Researcher: The target is a CBS domain-containing protein: MKVGDILRNKTARVITVRMNETVGVAAQLMRASNVSALVVKDVVRTEGNTAAGMFTERDVVRAIAEHGAAGVTMKVSQLISPQRLISCSTEDTLEHVRHLMNVHHIRHLPVIVDFALAGVISMRDVSSAFDEAEAPVAA

The starting nanobody, numbered sequentially, is: EVQLVESGGGLVQPGGSLTLSCAASGFTFSDADMAWYRQAPGKKRELVAFIRIDGSTGYMDSVKGRFTISRDNAKNSVYLQMNSLRAEDTAVYYCAAHERDRLPISWGQGTLVTVSS

The two are predicted to dock like this:
Amino acid sequence: MKVGDILRNKTARVITVRMNETVGVAAQLMRASNVSALVVKDVVRTEGNTAAGMFTERDVVRAIAEHGAAGVTMKVSQLISPQRLISCSTEDTLEHVRHLMNVHHIRHLPVIVDFALAGVISMRDVSSAFDEAEAPVAA
Amino acid sequence: EVQLVESGGGLVQPGGSLTLSCAASGFTFSDADMAWYRQAPGKKRELVAFIRIDGSTGYMDSVKGRFTISRDNAKNSVYLQMNSLRAEDTAVYYCAAHERDRLPISWGQGTLVTVSS
């Protein structure tokens, strides 16, 4: 089973933020949209479909912890960590995705197809698909 | 470090042809989708063509039938054959790579193509 199979059956919205947006605005967007993570897009260089990474609640906390009030005005691009630079494609197996999530201690990956953001896959999506596909066959 | 180095740009008359080349290093080339983008003055960078790991391709509508993207995994290179060039094809052309499991997309520095009579 591949990532593309999951995305075709998924209706979850993808919430995005621009690389040059501030931490404060990104935090407001997370609250308004009731999400803990945003896909970071590079709208300045492309037609707005190129993902640059993920930006999370943890990144907001880090910005404020390290920089105080000045952290609120920092740009999202200044805070994207290497652990948030992991992606997958529709041709990746769910086993590969699970491996990436476990190794990098992350629960969401952006899905990139033909250089464009196609969606987001979560650990919940992967776990649910394995439960359905891995059901034992009685002998 | 990922490096993408474009070449082959230049001045050409309408109806002419050019071949762009992009030499890649610093990653496993056979595990990356490759693309050509272009950026005309005052415009945002747009996807022109892509070639997947399996060799399958896609093109923007305005270049279909005129441009051909190809790759040579032995030479770590991607090419764009541009035929029947038009004035509106004038742009800086950028090579792009999307490594499996990696962001951000990697970019070259660009090569200028000018189509004018």

Modeller: All structures and binding outcomes here are computed predictions, with no measurements behind them.

Researcher: What does phenylalanine in place of the binder's His98 do?

Modeller: Predicted binding is far weaker. In CDR3, His98 hydrogen-bonds to target Ser87 and rests against Ile112 and Phe115. The variant has no reliable pose, so I can only infer that the larger, nonpolar ring fits poorly.

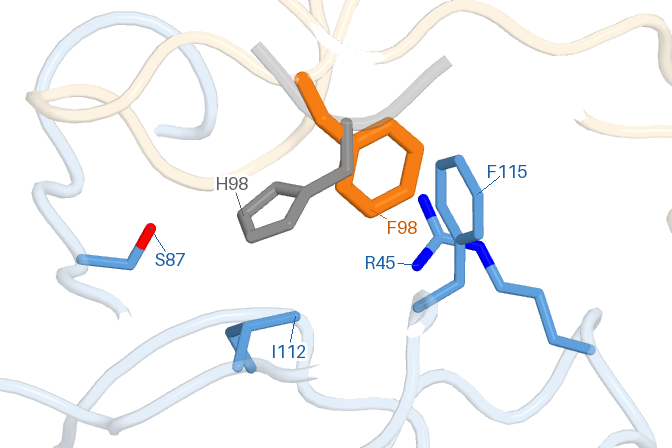
Phenylalanine (orange) in place of His98 (gray), with target Arg45, Ser87, Ile112 and Phe115 (blue). In every panel, a dashed line is a polar contact in that particular model; some don't hold up in repeat predictions, and the text doesn't count them.

Researcher: And glutamate in place of Arg100, also in CDR3?

Modeller: That is predicted to be very damaging, leaving the binder's placement uncertain. Arg100 forms a salt bridge with target Asp92, which glutamate would probably repel.

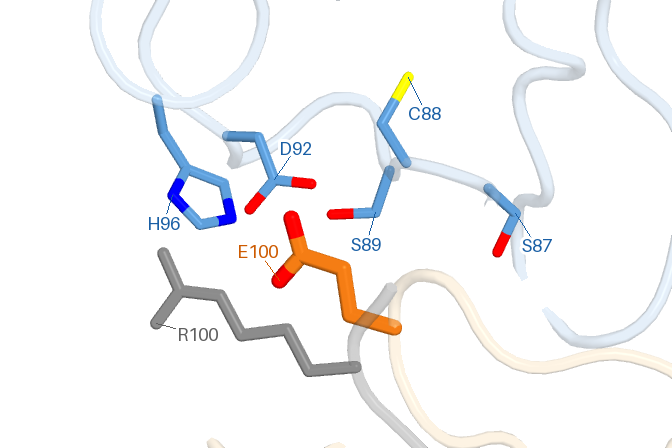
Glutamate in place of Arg100, overlaid on the earlier pose near target Asp92 and His96.

Researcher: What about glutamine in place of His98 with tyrosine in place of Asp101?

Modeller: The pair is predicted to bind more tightly and becomes the running best. Gln98 loses the hydrogen bond to target Ser87 but still meets Ile112 and Phe115. Tyr101 keeps aspartate's contacts with target Ser87, His96 and Leu100, and hydrogen-bonds to Asp92 where like charges previously sat close. Relieving that repulsion plausibly helps, though neither edit is tested alone.

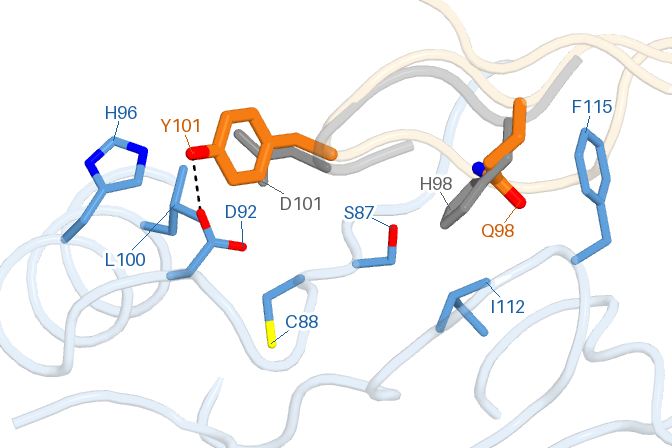
Glutamine in place of His98 and tyrosine in place of Asp101, with target Ser87, Asp92, His96 and Phe115.

Researcher: From there, valine in place of Ala35 and proline in place of Arg52?

Modeller: Much inferior by the score, with no dependable pose. Ala35 in CDR1 touches target Phe115, and Arg52 in CDR2 forms a salt bridge with target Asp114. Crowding by valine, loss of the bridge or proline's rigid backbone could each be responsible.

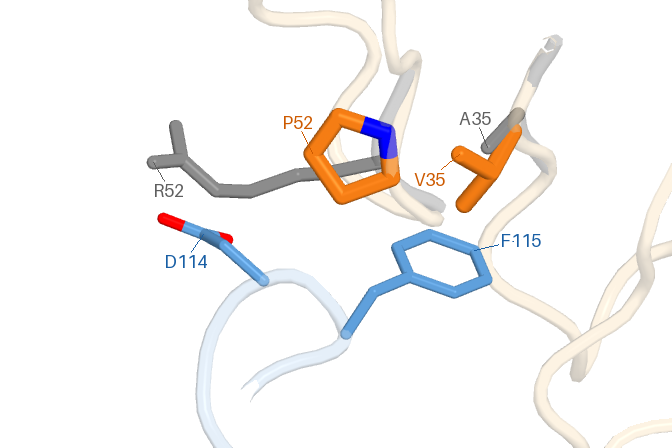
Valine in place of Ala35 and proline in place of Arg52, overlaid on the earlier pose beside target Asp114 and Phe115.

Researcher: Phenylalanine in place of Asp33, plus glutamine in place of Arg102?

Modeller: This variant is predicted to bind far more weakly. Asp33 in CDR1 lies against target Phe115, near Asp114. Arg102 in CDR3 makes a backbone hydrogen bond with target Ser87 and sits against Arg84. Both edits remove like-charge pairings, yet no convincing complex emerges, and the contacts don't explain why.

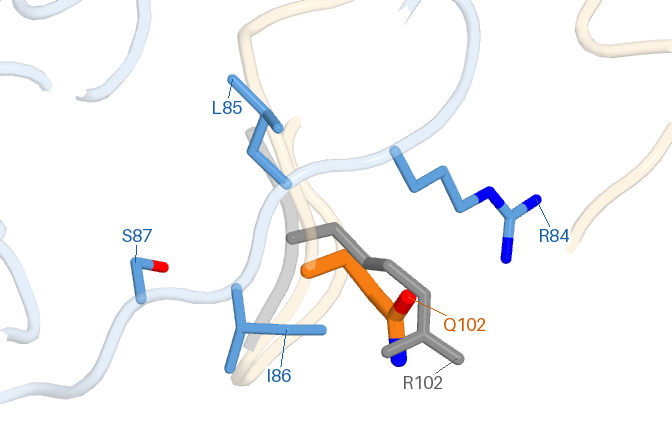
Glutamine in place of Arg102, overlaid on the earlier pose near target Arg84 and Ser87.

Researcher: How does asparagine in place of Pro104 fare?

Modeller: Predicted binding is stronger, and the edit joins the running best. This CDR3 position is peripheral: proline grazes target Ala52, and asparagine grazes Leu85. Elsewhere, binder Leu103 gains contact with target Gly53, and binder Asp33 is no longer close to target Asp114. Removing proline's constraint may let the loop settle better.

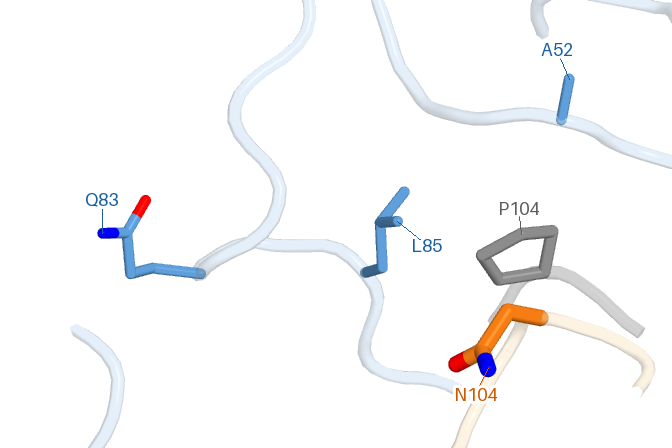
Asparagine in place of Pro104, with target Ala52, Gln83 and Leu85.

Researcher: Asparagine in place of Arg52, together with valine in place of Ile105?

Modeller: They are predicted to be severely damaging, and the pose is unresolved. Asparagine cannot keep the salt bridge to target Asp114, while shortening Ile105 in CDR3 may loosen its contact with target Phe115.

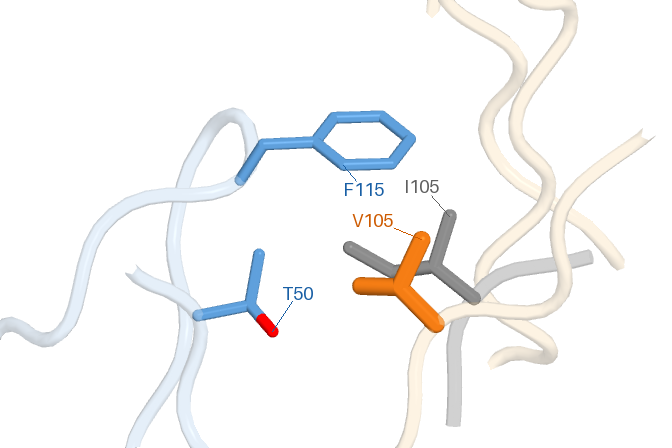
Valine in place of Ile105, with target Thr50 and Phe115.

Researcher: What of serine in place of Arg102?

Modeller: Modelled binding is much weaker, without a trustworthy pose. Arginine's hydrogen bond to target Ser87 involves the backbone, so that contact alone doesn't readily explain the loss. Perhaps the side chain supports the loop's shape.

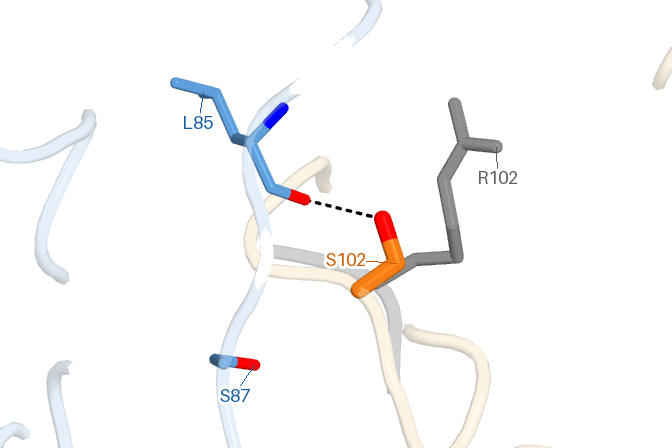
Serine in place of Arg102, with target Leu85 and Ser87.

Researcher: Tyrosine in place of Arg52, again with valine in place of Ile105?

Modeller: Far inferior by the score, and the binder cannot be placed reliably. Tyrosine also lacks the charge to pair with target Asp114. However, both trials with Val105 also change Arg52, so the effects cannot be separated.

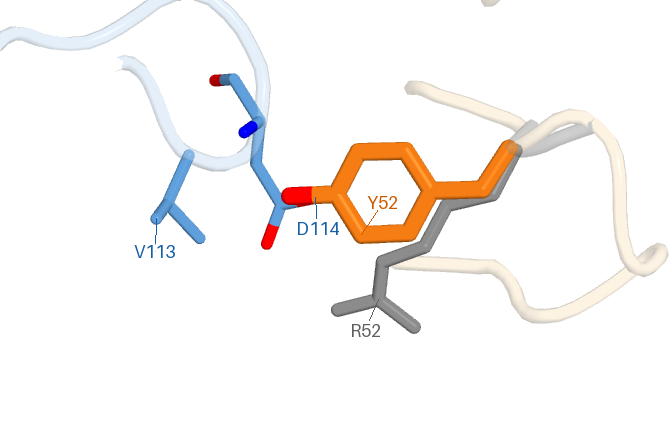
Tyrosine in place of Arg52, overlaid on the earlier pose beside target Val113 and Asp114.

Researcher: And phenylalanine in place of Ala96?

Modeller: It is predicted to bind much more weakly. Ala96, at the base of CDR3, only brushes target Phe115. There may be no room for a ring, though the variant's pose is too uncertain to tell.

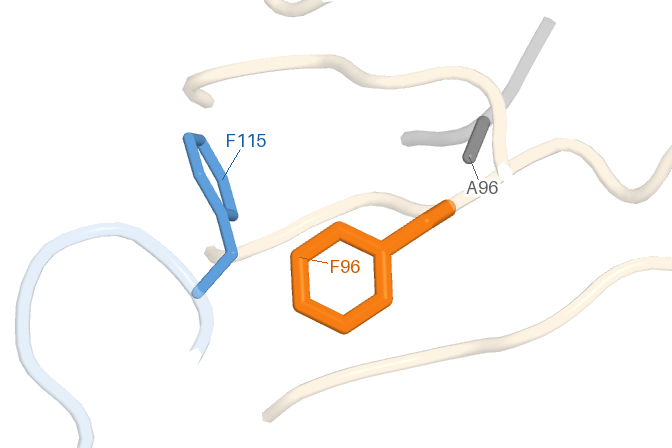
Phenylalanine in place of Ala96, with target Phe115.

Researcher: What happens with threonine in place of Tyr101?

Modeller: Predicted binding is far weaker. The backbone hydrogen bond to target Ser87 survives, but the bonds to Asp92 and His96 disappear, as does contact with Leu100. Threonine is probably too short to reach them.

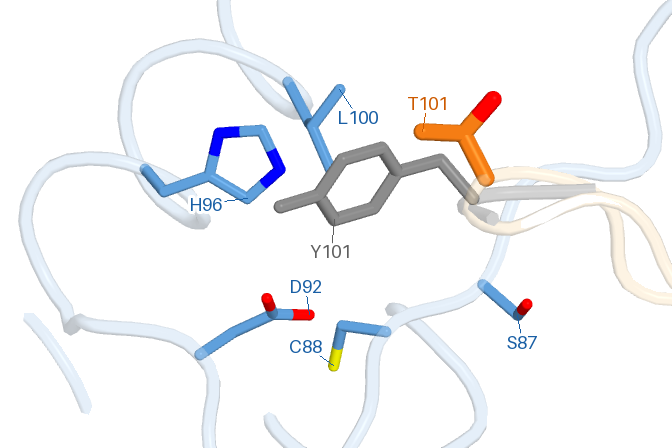
Threonine in place of Tyr101, with target Ser87, Asp92, His96 and Leu100.

Researcher: Glutamine in place of Tyr101, with methionine in place of Asn104?

Modeller: The combination is predicted to be highly damaging. The pose shifts: Gln101 loses tyrosine's hydrogen bonds and merely skims target His96 and Leu100, while Met104 meets target Arg84. The binder's framework residues Lys44 and Arg45 also lose hydrogen bonds to the target's backbone. New contacts elsewhere apparently don't compensate, and either edit could drive the shift.

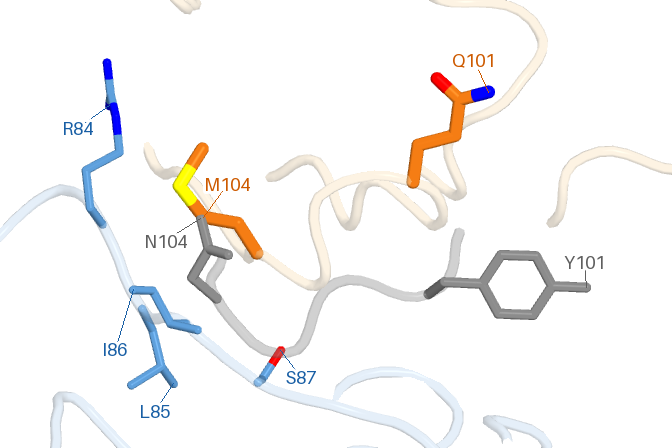
Glutamine in place of Tyr101 and methionine in place of Asn104, with the old binder overlaid on the new pose near target Arg84 to Ser87.

Researcher: Arginine in place of Gly58 and tyrosine in place of Arg102?

Modeller: By the score, this is greatly inferior, with no settled pose. Gly58 in CDR2 has no consistent target contact, while Arg102 has its backbone hydrogen bond with target Ser87. The result echoes the other replacements of Arg102, but Arg58 may contribute.

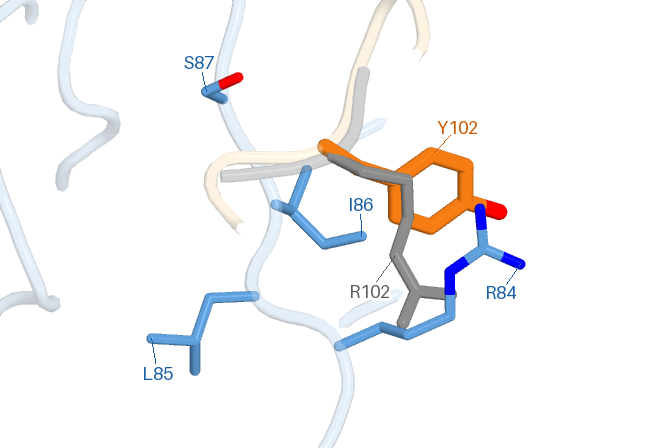
Tyrosine in place of Arg102, with target Arg84 to Ser87.

Researcher: How about asparagine in place of Phe50?

Modeller: It is predicted to bind more weakly. Phe50 in CDR2 lies against target Asp114 and Phe115. Asparagine still touches Phe115 and adds a hydrogen bond to Asp114, but binder Lys44 and Arg45 lose contacts. The ring's broad surface seems worth more than the new bond.

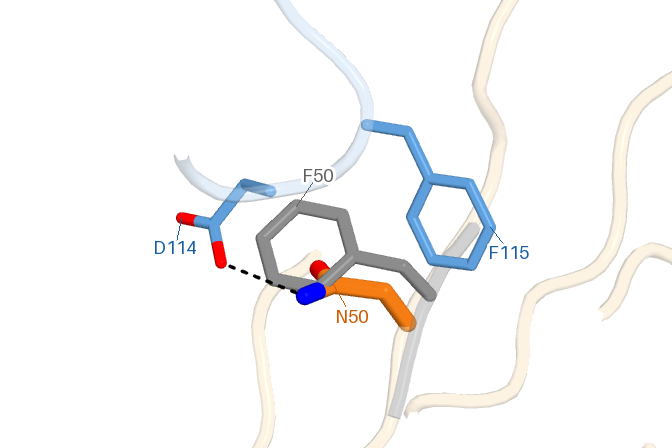
Asparagine in place of Phe50, with target Asp114 and Phe115.

Researcher: Alanine in place of Asp33 and glutamine in place of Asn104?

Modeller: They are predicted to be tolerated, with binding about the same, so the running best stays. Ala33 still contacts target Phe115, and Gln104, like asparagine, hardly reaches target Leu85. The charge at binder position 33 appears dispensable.

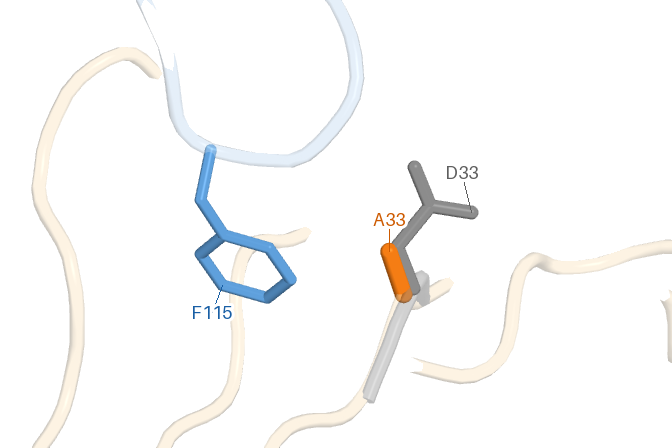
Alanine in place of Asp33, with target Phe115.

Researcher: And asparagine in place of both Asp33 and Tyr101?

Modeller: That is predicted to be advantageous and becomes the running best. Asn33 stays against target Phe115. Asn101 keeps the hydrogen bonds to target Ser87, Asp92 and His96, still touches Leu100, and adds a bond to Ser87's backbone. Its amide may have a reach that threonine and glutamine don't match, although Asn33 could also account for the gain.

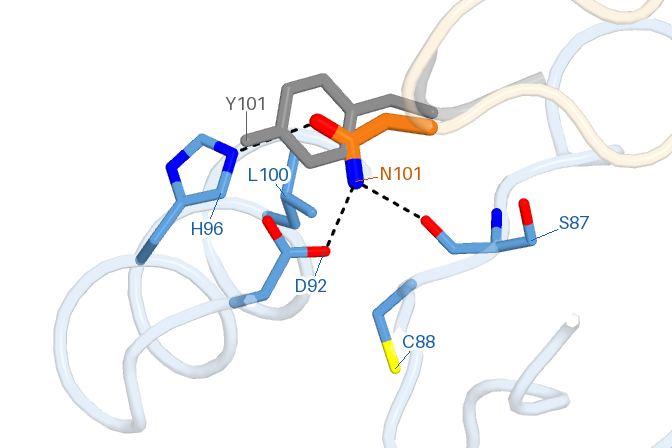
Asparagine in place of Tyr101, with target Ser87, Asp92, His96 and Leu100.

Researcher: Which design is best overall?

Modeller: The one carrying Asn33, Gln98, Asn101 and Asn104. Its modelled interface is confident, and it is predicted to bind far more tightly than the start: EVQLVESGGGLVQPGGSLTLSCAASGFTFSDANMAWYRQAPGKKRELVAFIRIDGSTGYMDSVKGRFTISRDNAKNSVYLQMNSLRAEDTAVYYCAAQERNRLNISWGQGTLVTVSS

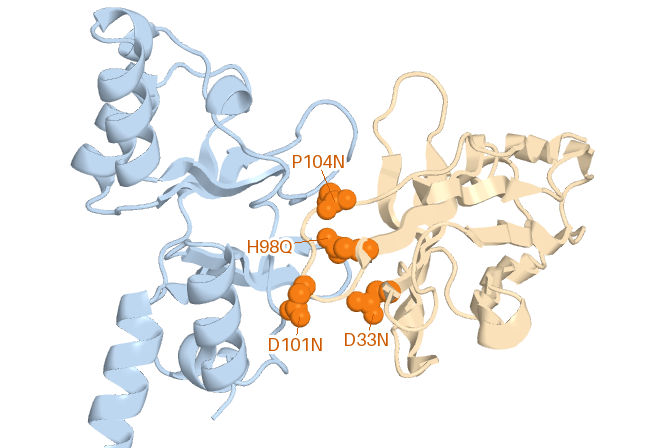
The final complex, with the target pale blue, the binder pale orange and side chains that differ from the start as orange spheres.

Researcher: So what does this target want from a binder?

Modeller: The predictions favor surrounding target Phe115 with binder Asn33, Ala35, Tyr37, Phe50, Gln98 and Ile105, while Arg52 pairs with target Asp114. CDR3 bonds backbone to backbone with target Leu85 and Ser87, and its hydrophobic Leu103 nestles among target Ala51, Leu85, Pro110 and Ile112. Framework Lys44 and Arg45 hold the target loop from Val43 to Glu47.

At binder position 101, they favor a neutral side chain that hydrogen-bonds to both target Asp92 and His96, as asparagine and tyrosine do. They also prefer asparagine to proline at 104, phenylalanine to asparagine at 50, and keeping arginine at 100 and 102. They argue against phenylalanine at 96 or 98 and threonine at 101. Replacing Arg52 looks risky too, though that evidence comes only from paired edits.